Swapping antibody side chains against an Acinetobacter DUF3077 protein

The surface this antibody Fv covers on its target, a DUF3077 domain-containing protein from Acinetobacter, is mostly helical. Acidic side chains lie among small hydrophobic patches, with lysines in and beside the adjoining loops. All structures and binding outcomes described here are computed predictions, not measurements.

Target sequence: MPNQINKTAANHLEDAQVYLESLESVLLRLYTSYDQCDLSDDKAKAMLSVCEVLANGALEDIESASVKTKLYISAYIDLANGIVVTIDELSDFNLAKGHTAAAIHGLFLVAGQLKESLETAVYAVMKGGAA

Starting design: VH: QVELVQSGAEVKKPGESLKISCKGSGYSLRHAYIGWVRQAPGKGLEWMGIIKINISNIRYSPSFQGQVTISADKSISTAYLQWSSLKASDTAMYYCARFYIVPREGDEPYWGQGTLVTVSS VL: DIALTQPASVSGSPGQSITISCTGTSSDVDNDYYVSWYQQHPGKAPKLMIYEDSKRPSGVSNRFSGSKSGNTASLTISGLQAEDEADYYCSSFDADTRGWVFGGGTKLTVL

Numbering is sequential along each chain. Binder residues are labelled heavy or light, and each trial is compared with the incumbent, the best design so far.

1. The heavy chain takes threonine in place of Asn57, phenylalanine in place of Ile101 and histidine in place of Arg104. On the target, Asn57 hydrogen-bonds to Glu60, Ile101 rests against Glu63, and Arg104 meets Ser74 and salt-bridges to Asp78. The predicted call is little change in binding, so the starting design stays. Thr57 and Phe101 only graze the target, while His104 meets its Tyr72 and hydrogen-bonds to Asp78. A new bond from light Ala95's backbone to target Ser64 may help offset the losses.

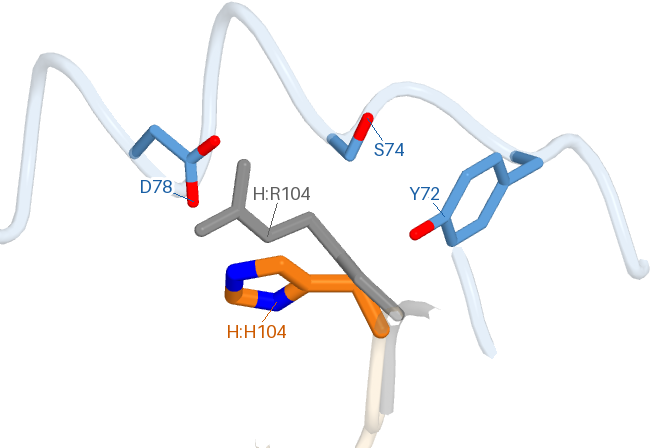
Histidine (orange) in place of heavy Arg104 (gray), with target Tyr72, Ser74 and Asp78 in blue. Throughout, dashed lines are the polar contacts of just the one model drawn; the text goes by what most predictions agree on, which may be fewer bonds.

2. This trial puts alanine in place of heavy Lys52, which brushes target Asn56, Leu59 and Asn81, and histidine in place of light Ala95, which nestles against target Ser64, Val67 and Lys68. Under these swaps, predicted binding is far worse. No reliable pose emerges; histidine may be too bulky for alanine's niche, though losing the lysine could also matter.

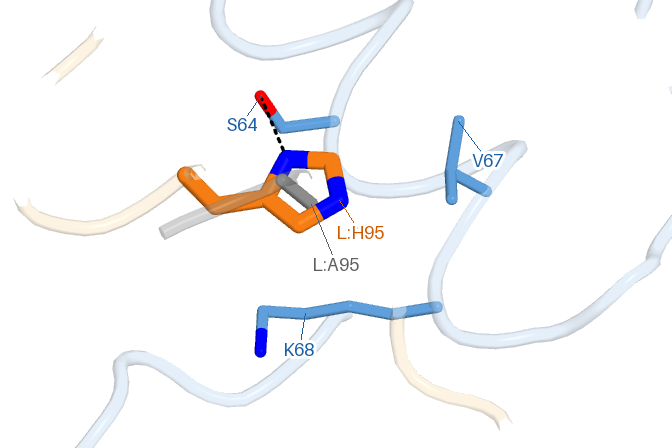
Histidine in place of light Ala95, with target Ser64, Val67 and Lys68.

3. The heavy chain receives histidine in place of Lys52, aspartate in place of Ile101 and tyrosine in place of Arg104. The old residues' target contacts include Asn56, Glu63 and Asp78, respectively. The prediction marks this set as strongly affinity-reducing. The binder's placement is uncertain, but removing positive charges and adding a negative one plausibly suits this acidic face poorly.

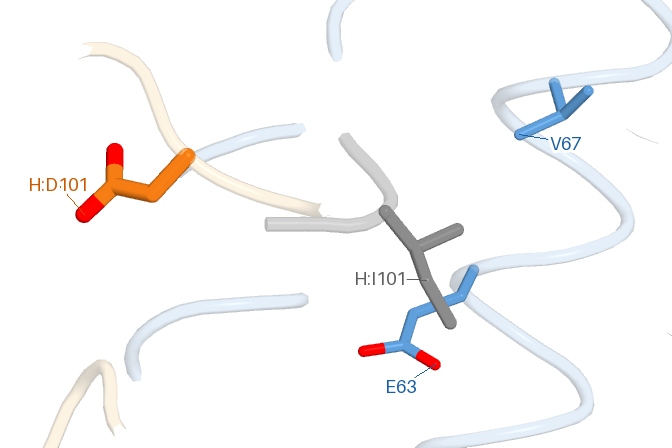
Aspartate in place of heavy Ile101, overlaid on the incumbent's pose, with target Glu63 and Val67.

4. Lysine goes in place of heavy Ile55, which lies against target Glu52 and Asn56, and glutamate in place of light Asp30, which touches target Thr8 and hydrogen-bonds to Ala9's backbone. With both, the modelled association seems to hold, and the incumbent stays. Lys55 merely skims target Ser49, while Glu30 keeps the backbone bond, perhaps explaining why little changes.

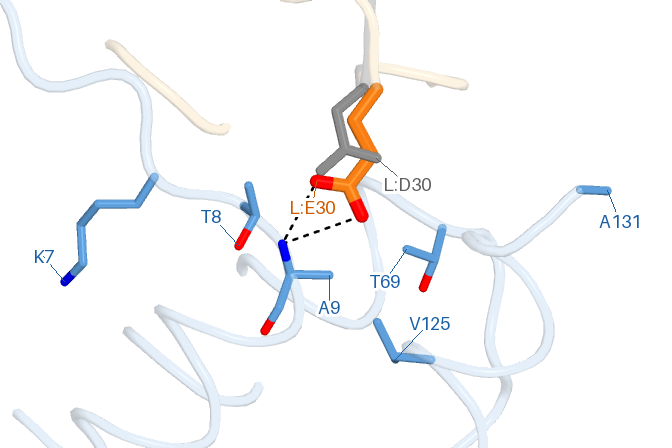
Glutamate in place of light Asp30, with target Lys7, Thr8 and Ala9.

5. Lysine in place of heavy Ile55 now accompanies arginine in place of light Tyr34, which leans on target Lys70. Predicted affinity goes up, and both swaps enter the incumbent. Lys55 rests against target Glu52, and Arg34 hydrogen-bonds to the backbone of target Ser66, Val67 and Thr69. Arginine suits the exposed carbonyls at a helix end, a possible reason for the gain, although neither swap is tested alone.

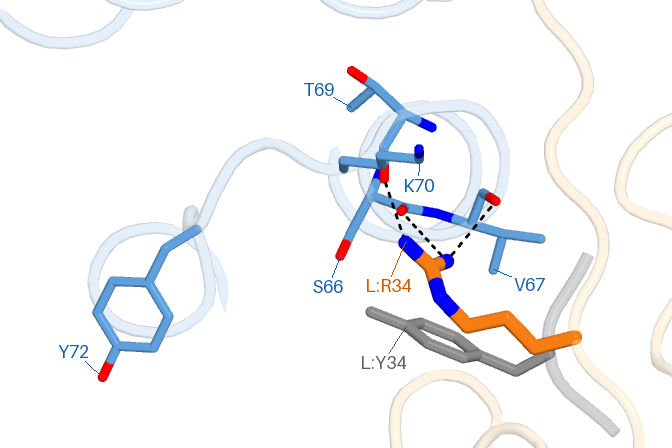
Arginine in place of light Tyr34, with target Ser66, Val67, Thr69 and Lys70.

6. The light chain takes aspartate in place of Phe93, which covers target Val67, and asparagine in place of Asp96, which touches target Asn6 and salt-bridges to Lys68. The predicted call is sharply reduced binding. New contacts cannot be assigned, but placing a charge beside valine and neutralizing a salt bridge are both likely costs.

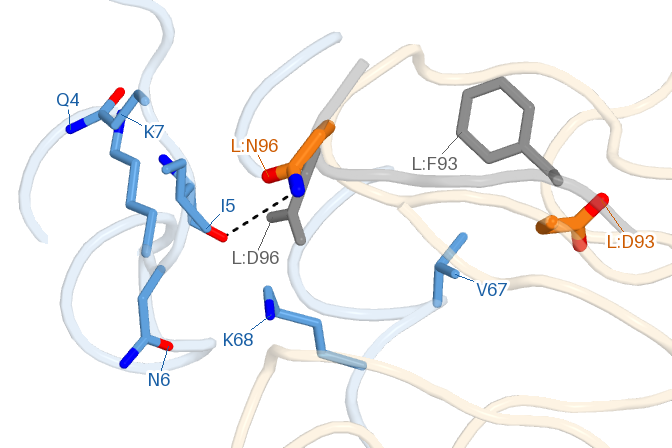
Asparagine in place of light Asp96 and aspartate in place of light Phe93, with target Asn6, Val67 and Lys68.

7. Isoleucine goes in place of heavy Arg30, which salt-bridges to target Asp88, Glu89 and Asp92, and glycine in place of light Arg34, which bonds to the target's backbone. Under this pair, binding is expected to be much worse. The complex has no dependable geometry. Neither replacement can make side-chain hydrogen bonds or salt bridges, so either could be responsible.

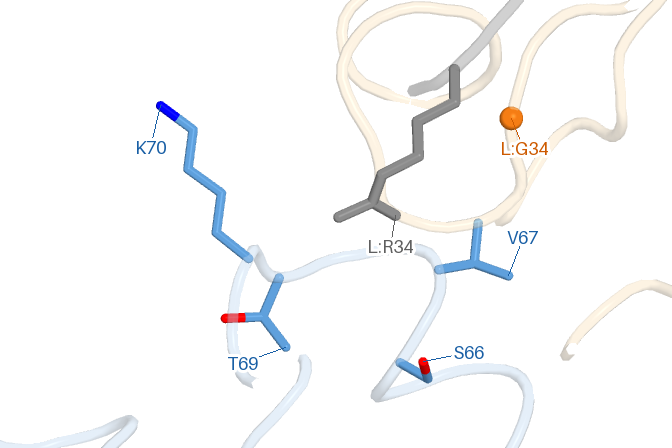
Glycine in place of light Arg34, overlaid on the incumbent's pose, with target Ser66, Val67, Thr69 and Lys70.

8. The swaps are arginine in place of heavy Asn57, which hydrogen-bonds to target Glu60, and isoleucine in place of light Phe93, which sits on target Val67. The computed verdict is strongly affinity-reducing, with no trustworthy pose. Arginine may be too long despite its complementary charge, or branched isoleucine may substitute poorly for a flat ring.

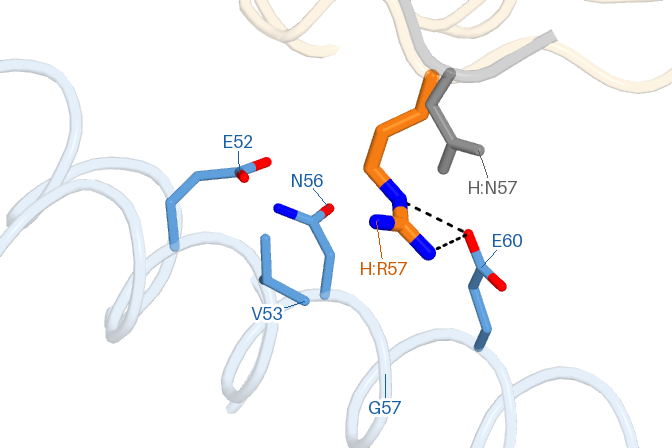
Arginine in place of heavy Asn57, with target Val53, Asn56 and Glu60.

9. Phenylalanine goes in place of heavy Lys52, now hydrogen-bonded to target Asn56, and tyrosine in place of light Asp96, the partner of target Lys68. With these swaps, the modelled association seems to deteriorate badly. Where the rings would sit is unclear, but each removes a charge and probably a polar contact.

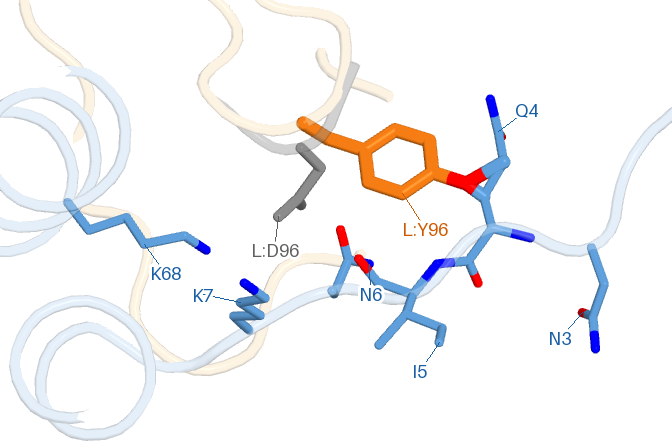
Tyrosine in place of light Asp96, with target Asn6, Lys7 and Lys68.

10. This trial puts leucine in place of heavy Ile101, which rests on target Glu63, and asparagine in place of light Asp32, which salt-bridges to target Lys70. Predicted affinity goes down steeply, leaving no reliable contacts to inspect. Both swaps preserve size, so the lost charge or the altered branching may be the cause.

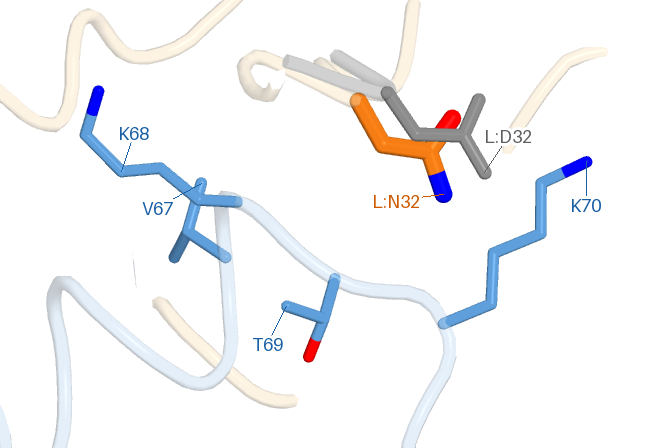
Asparagine in place of light Asp32, with target Lys68, Thr69 and Lys70.

11. The heavy chain takes arginine in place of Tyr33 and leucine in place of Ile101. Both old residues press against target Glu63, and the tyrosine also hydrogen-bonds to it. The predicted call is greatly reduced binding, with the pose unresolved. Leucine is shared with the previous trial, which casts suspicion on it, but losing the tyrosine could be enough.

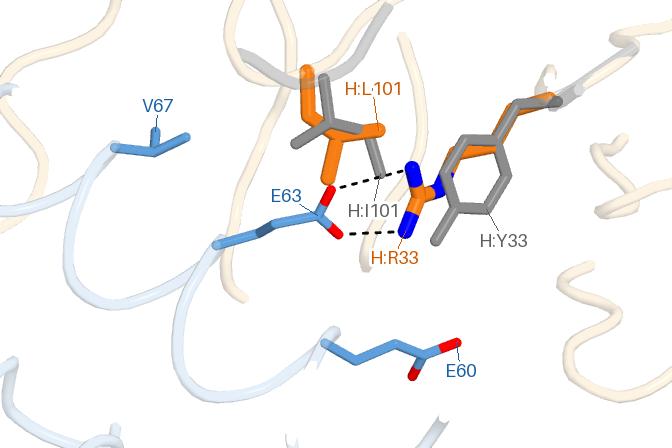
Arginine in place of heavy Tyr33 and leucine in place of heavy Ile101, with target Glu60, Glu63 and Val67.

12. Leucine goes in place of both heavy Asn57 and light Arg34, and serine in place of light Arg98. On the target, Asn57 bonds to Glu60 and Arg34 to the backbone, while Arg98 salt-bridges to Glu60 and Glu63 and hydrogen-bonds to Ser64. Under these swaps, predicted binding is far worse. The binder cannot be placed with confidence, plausibly because so much polar contact disappears at once.

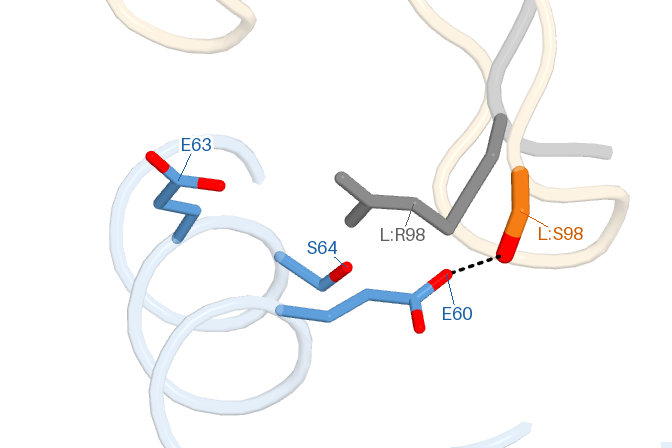
Serine in place of light Arg98, with target Glu60, Glu63 and Ser64.

13. This trial combines asparagine in place of heavy His31, glutamine in place of heavy Asn54 and glycine in place of light Asp30. On the target, His31 touches Val85 and hydrogen-bonds to Asp88, Asn54 bonds to Glu52, and Asp30 now only brushes Thr8 and Lys68. The prediction labels the set severely affinity-reducing. No settled pose explains why; glutamine may overreach, or glycine may loosen its loop.

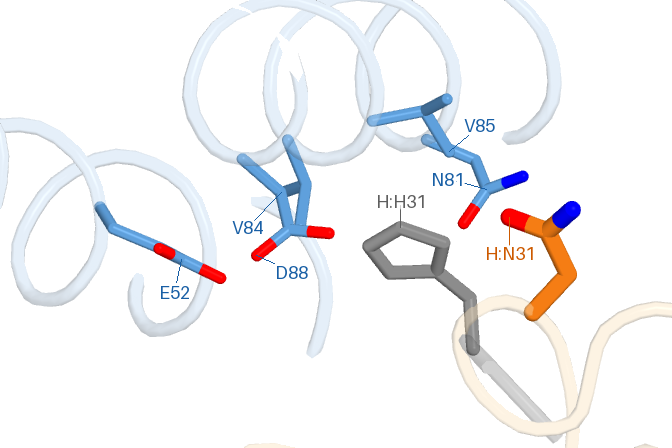
Asparagine in place of heavy His31, overlaid on the incumbent's pose, with target Val84, Val85 and Asp88.

14. The heavy chain takes asparagine in place of His31, which contacts target Val85 and Asp88, and isoleucine in place of Lys55, which rests on target Glu52. With this pair, the modelled association seems to improve, and both are carried forward. Asn31 makes only glancing contact, while Ile55 spreads across target Glu52, Val53 and Asn56. Heavy Tyr33 moves its hydrogen bond from target Glu63 to Glu60, which heavy Asn57 releases. Broader packing may explain the gain, and Asn31 is evidently tolerated here.

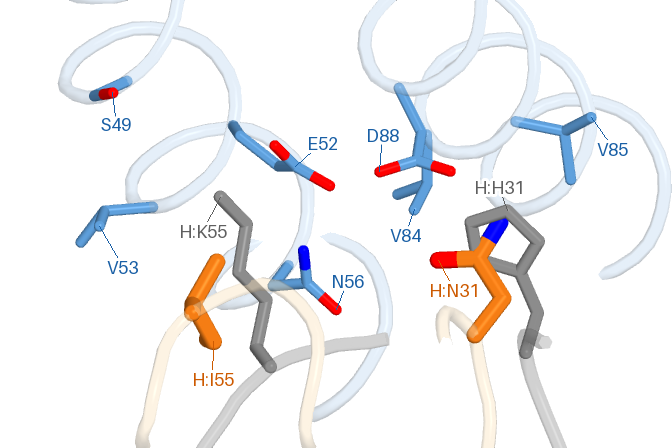
Asparagine in place of heavy His31 and isoleucine in place of heavy Lys55, with target Glu52, Val53, Asn56, Val85 and Asp88.

15. The swaps are aspartate in place of heavy Pro109, arginine in place of light Ser27 and tyrosine in place of light Arg34. Of the old residues, only Arg34 steadily contacts the target, through the backbone of Ser66 and Thr69. Predicted affinity goes up, and all three enter the incumbent. Tyr34 lies against target Val67 and Lys70. Light Asp32 gains a backbone bond to target Lys68 and a salt bridge to Lys70, which light Tyr33's backbone also engages. Asp109 and Arg27 make no steady contact. Since trial 5 improves with the opposite swap at light 34, context or indirect effects probably matter.

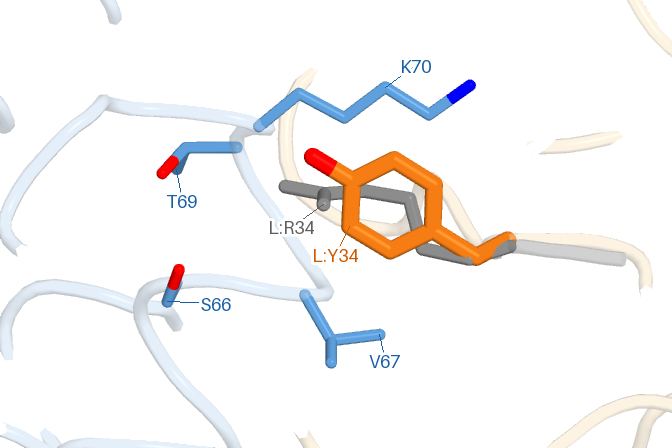
Tyrosine in place of light Arg34, with target Ser66, Val67, Thr69 and Lys70.

This incumbent is the best design overall: VH: QVELVQSGAEVKKPGESLKISCKGSGYSLRNAYIGWVRQAPGKGLEWMGIIKINISNIRYSPSFQGQVTISADKSISTAYLQWSSLKASDTAMYYCARFYIVPREGDEDYWGQGTLVTVSS VL: DIALTQPASVSGSPGQSITISCTGTSRDVDNDYYVSWYQQHPGKAPKLMIYEDSKRPSGVSNRFSGSKSGNTASLTISGLQAEDEADYYCSSFDADTRGWVFGGGTKLTVL

It differs from the start by heavy Asn31, heavy Asp109 and light Arg27. Its predicted binding is far better, with moderate confidence in the interface. None of these residues grips the target, so their direct contacts do not explain the gain.

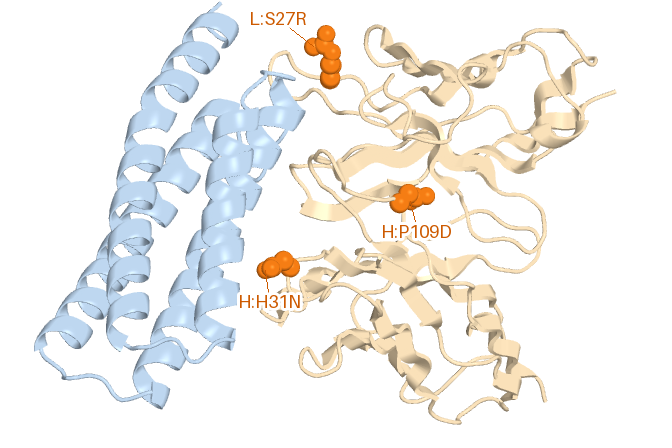
The final complex, with the target pale blue, the binder pale orange and side chains that differ from the start as orange spheres.

The predictions favor a binder that matches charge region by region, though combined swaps leave each position's share uncertain. The target's acids call for arginines: heavy Arg30 at Asp88 and Asp92, heavy Arg59 and light Arg98 at Glu60, and heavy Arg104 at Glu63. Its lysines call for carboxylates: light Asp96 at Lys68, and light Asp32 and Asp53 at Lys70. Heavy Tyr33, Lys52 and Asn54 supply hydrogen-bond donors for target Glu60, Asn56 and Glu52.

For packing, the predictions favor branched hydrophobic residues at heavy 55, 101 and 102, a ring at light 93 and a small residue at light 95. Light 34 accepts tyrosine or arginine, whereas glycine and leucine appear only in much poorer variants. The predictions argue against stripping several polar contacts together, putting acid beside target Glu63 or Val67, and assuming that a swap of similar size is harmless.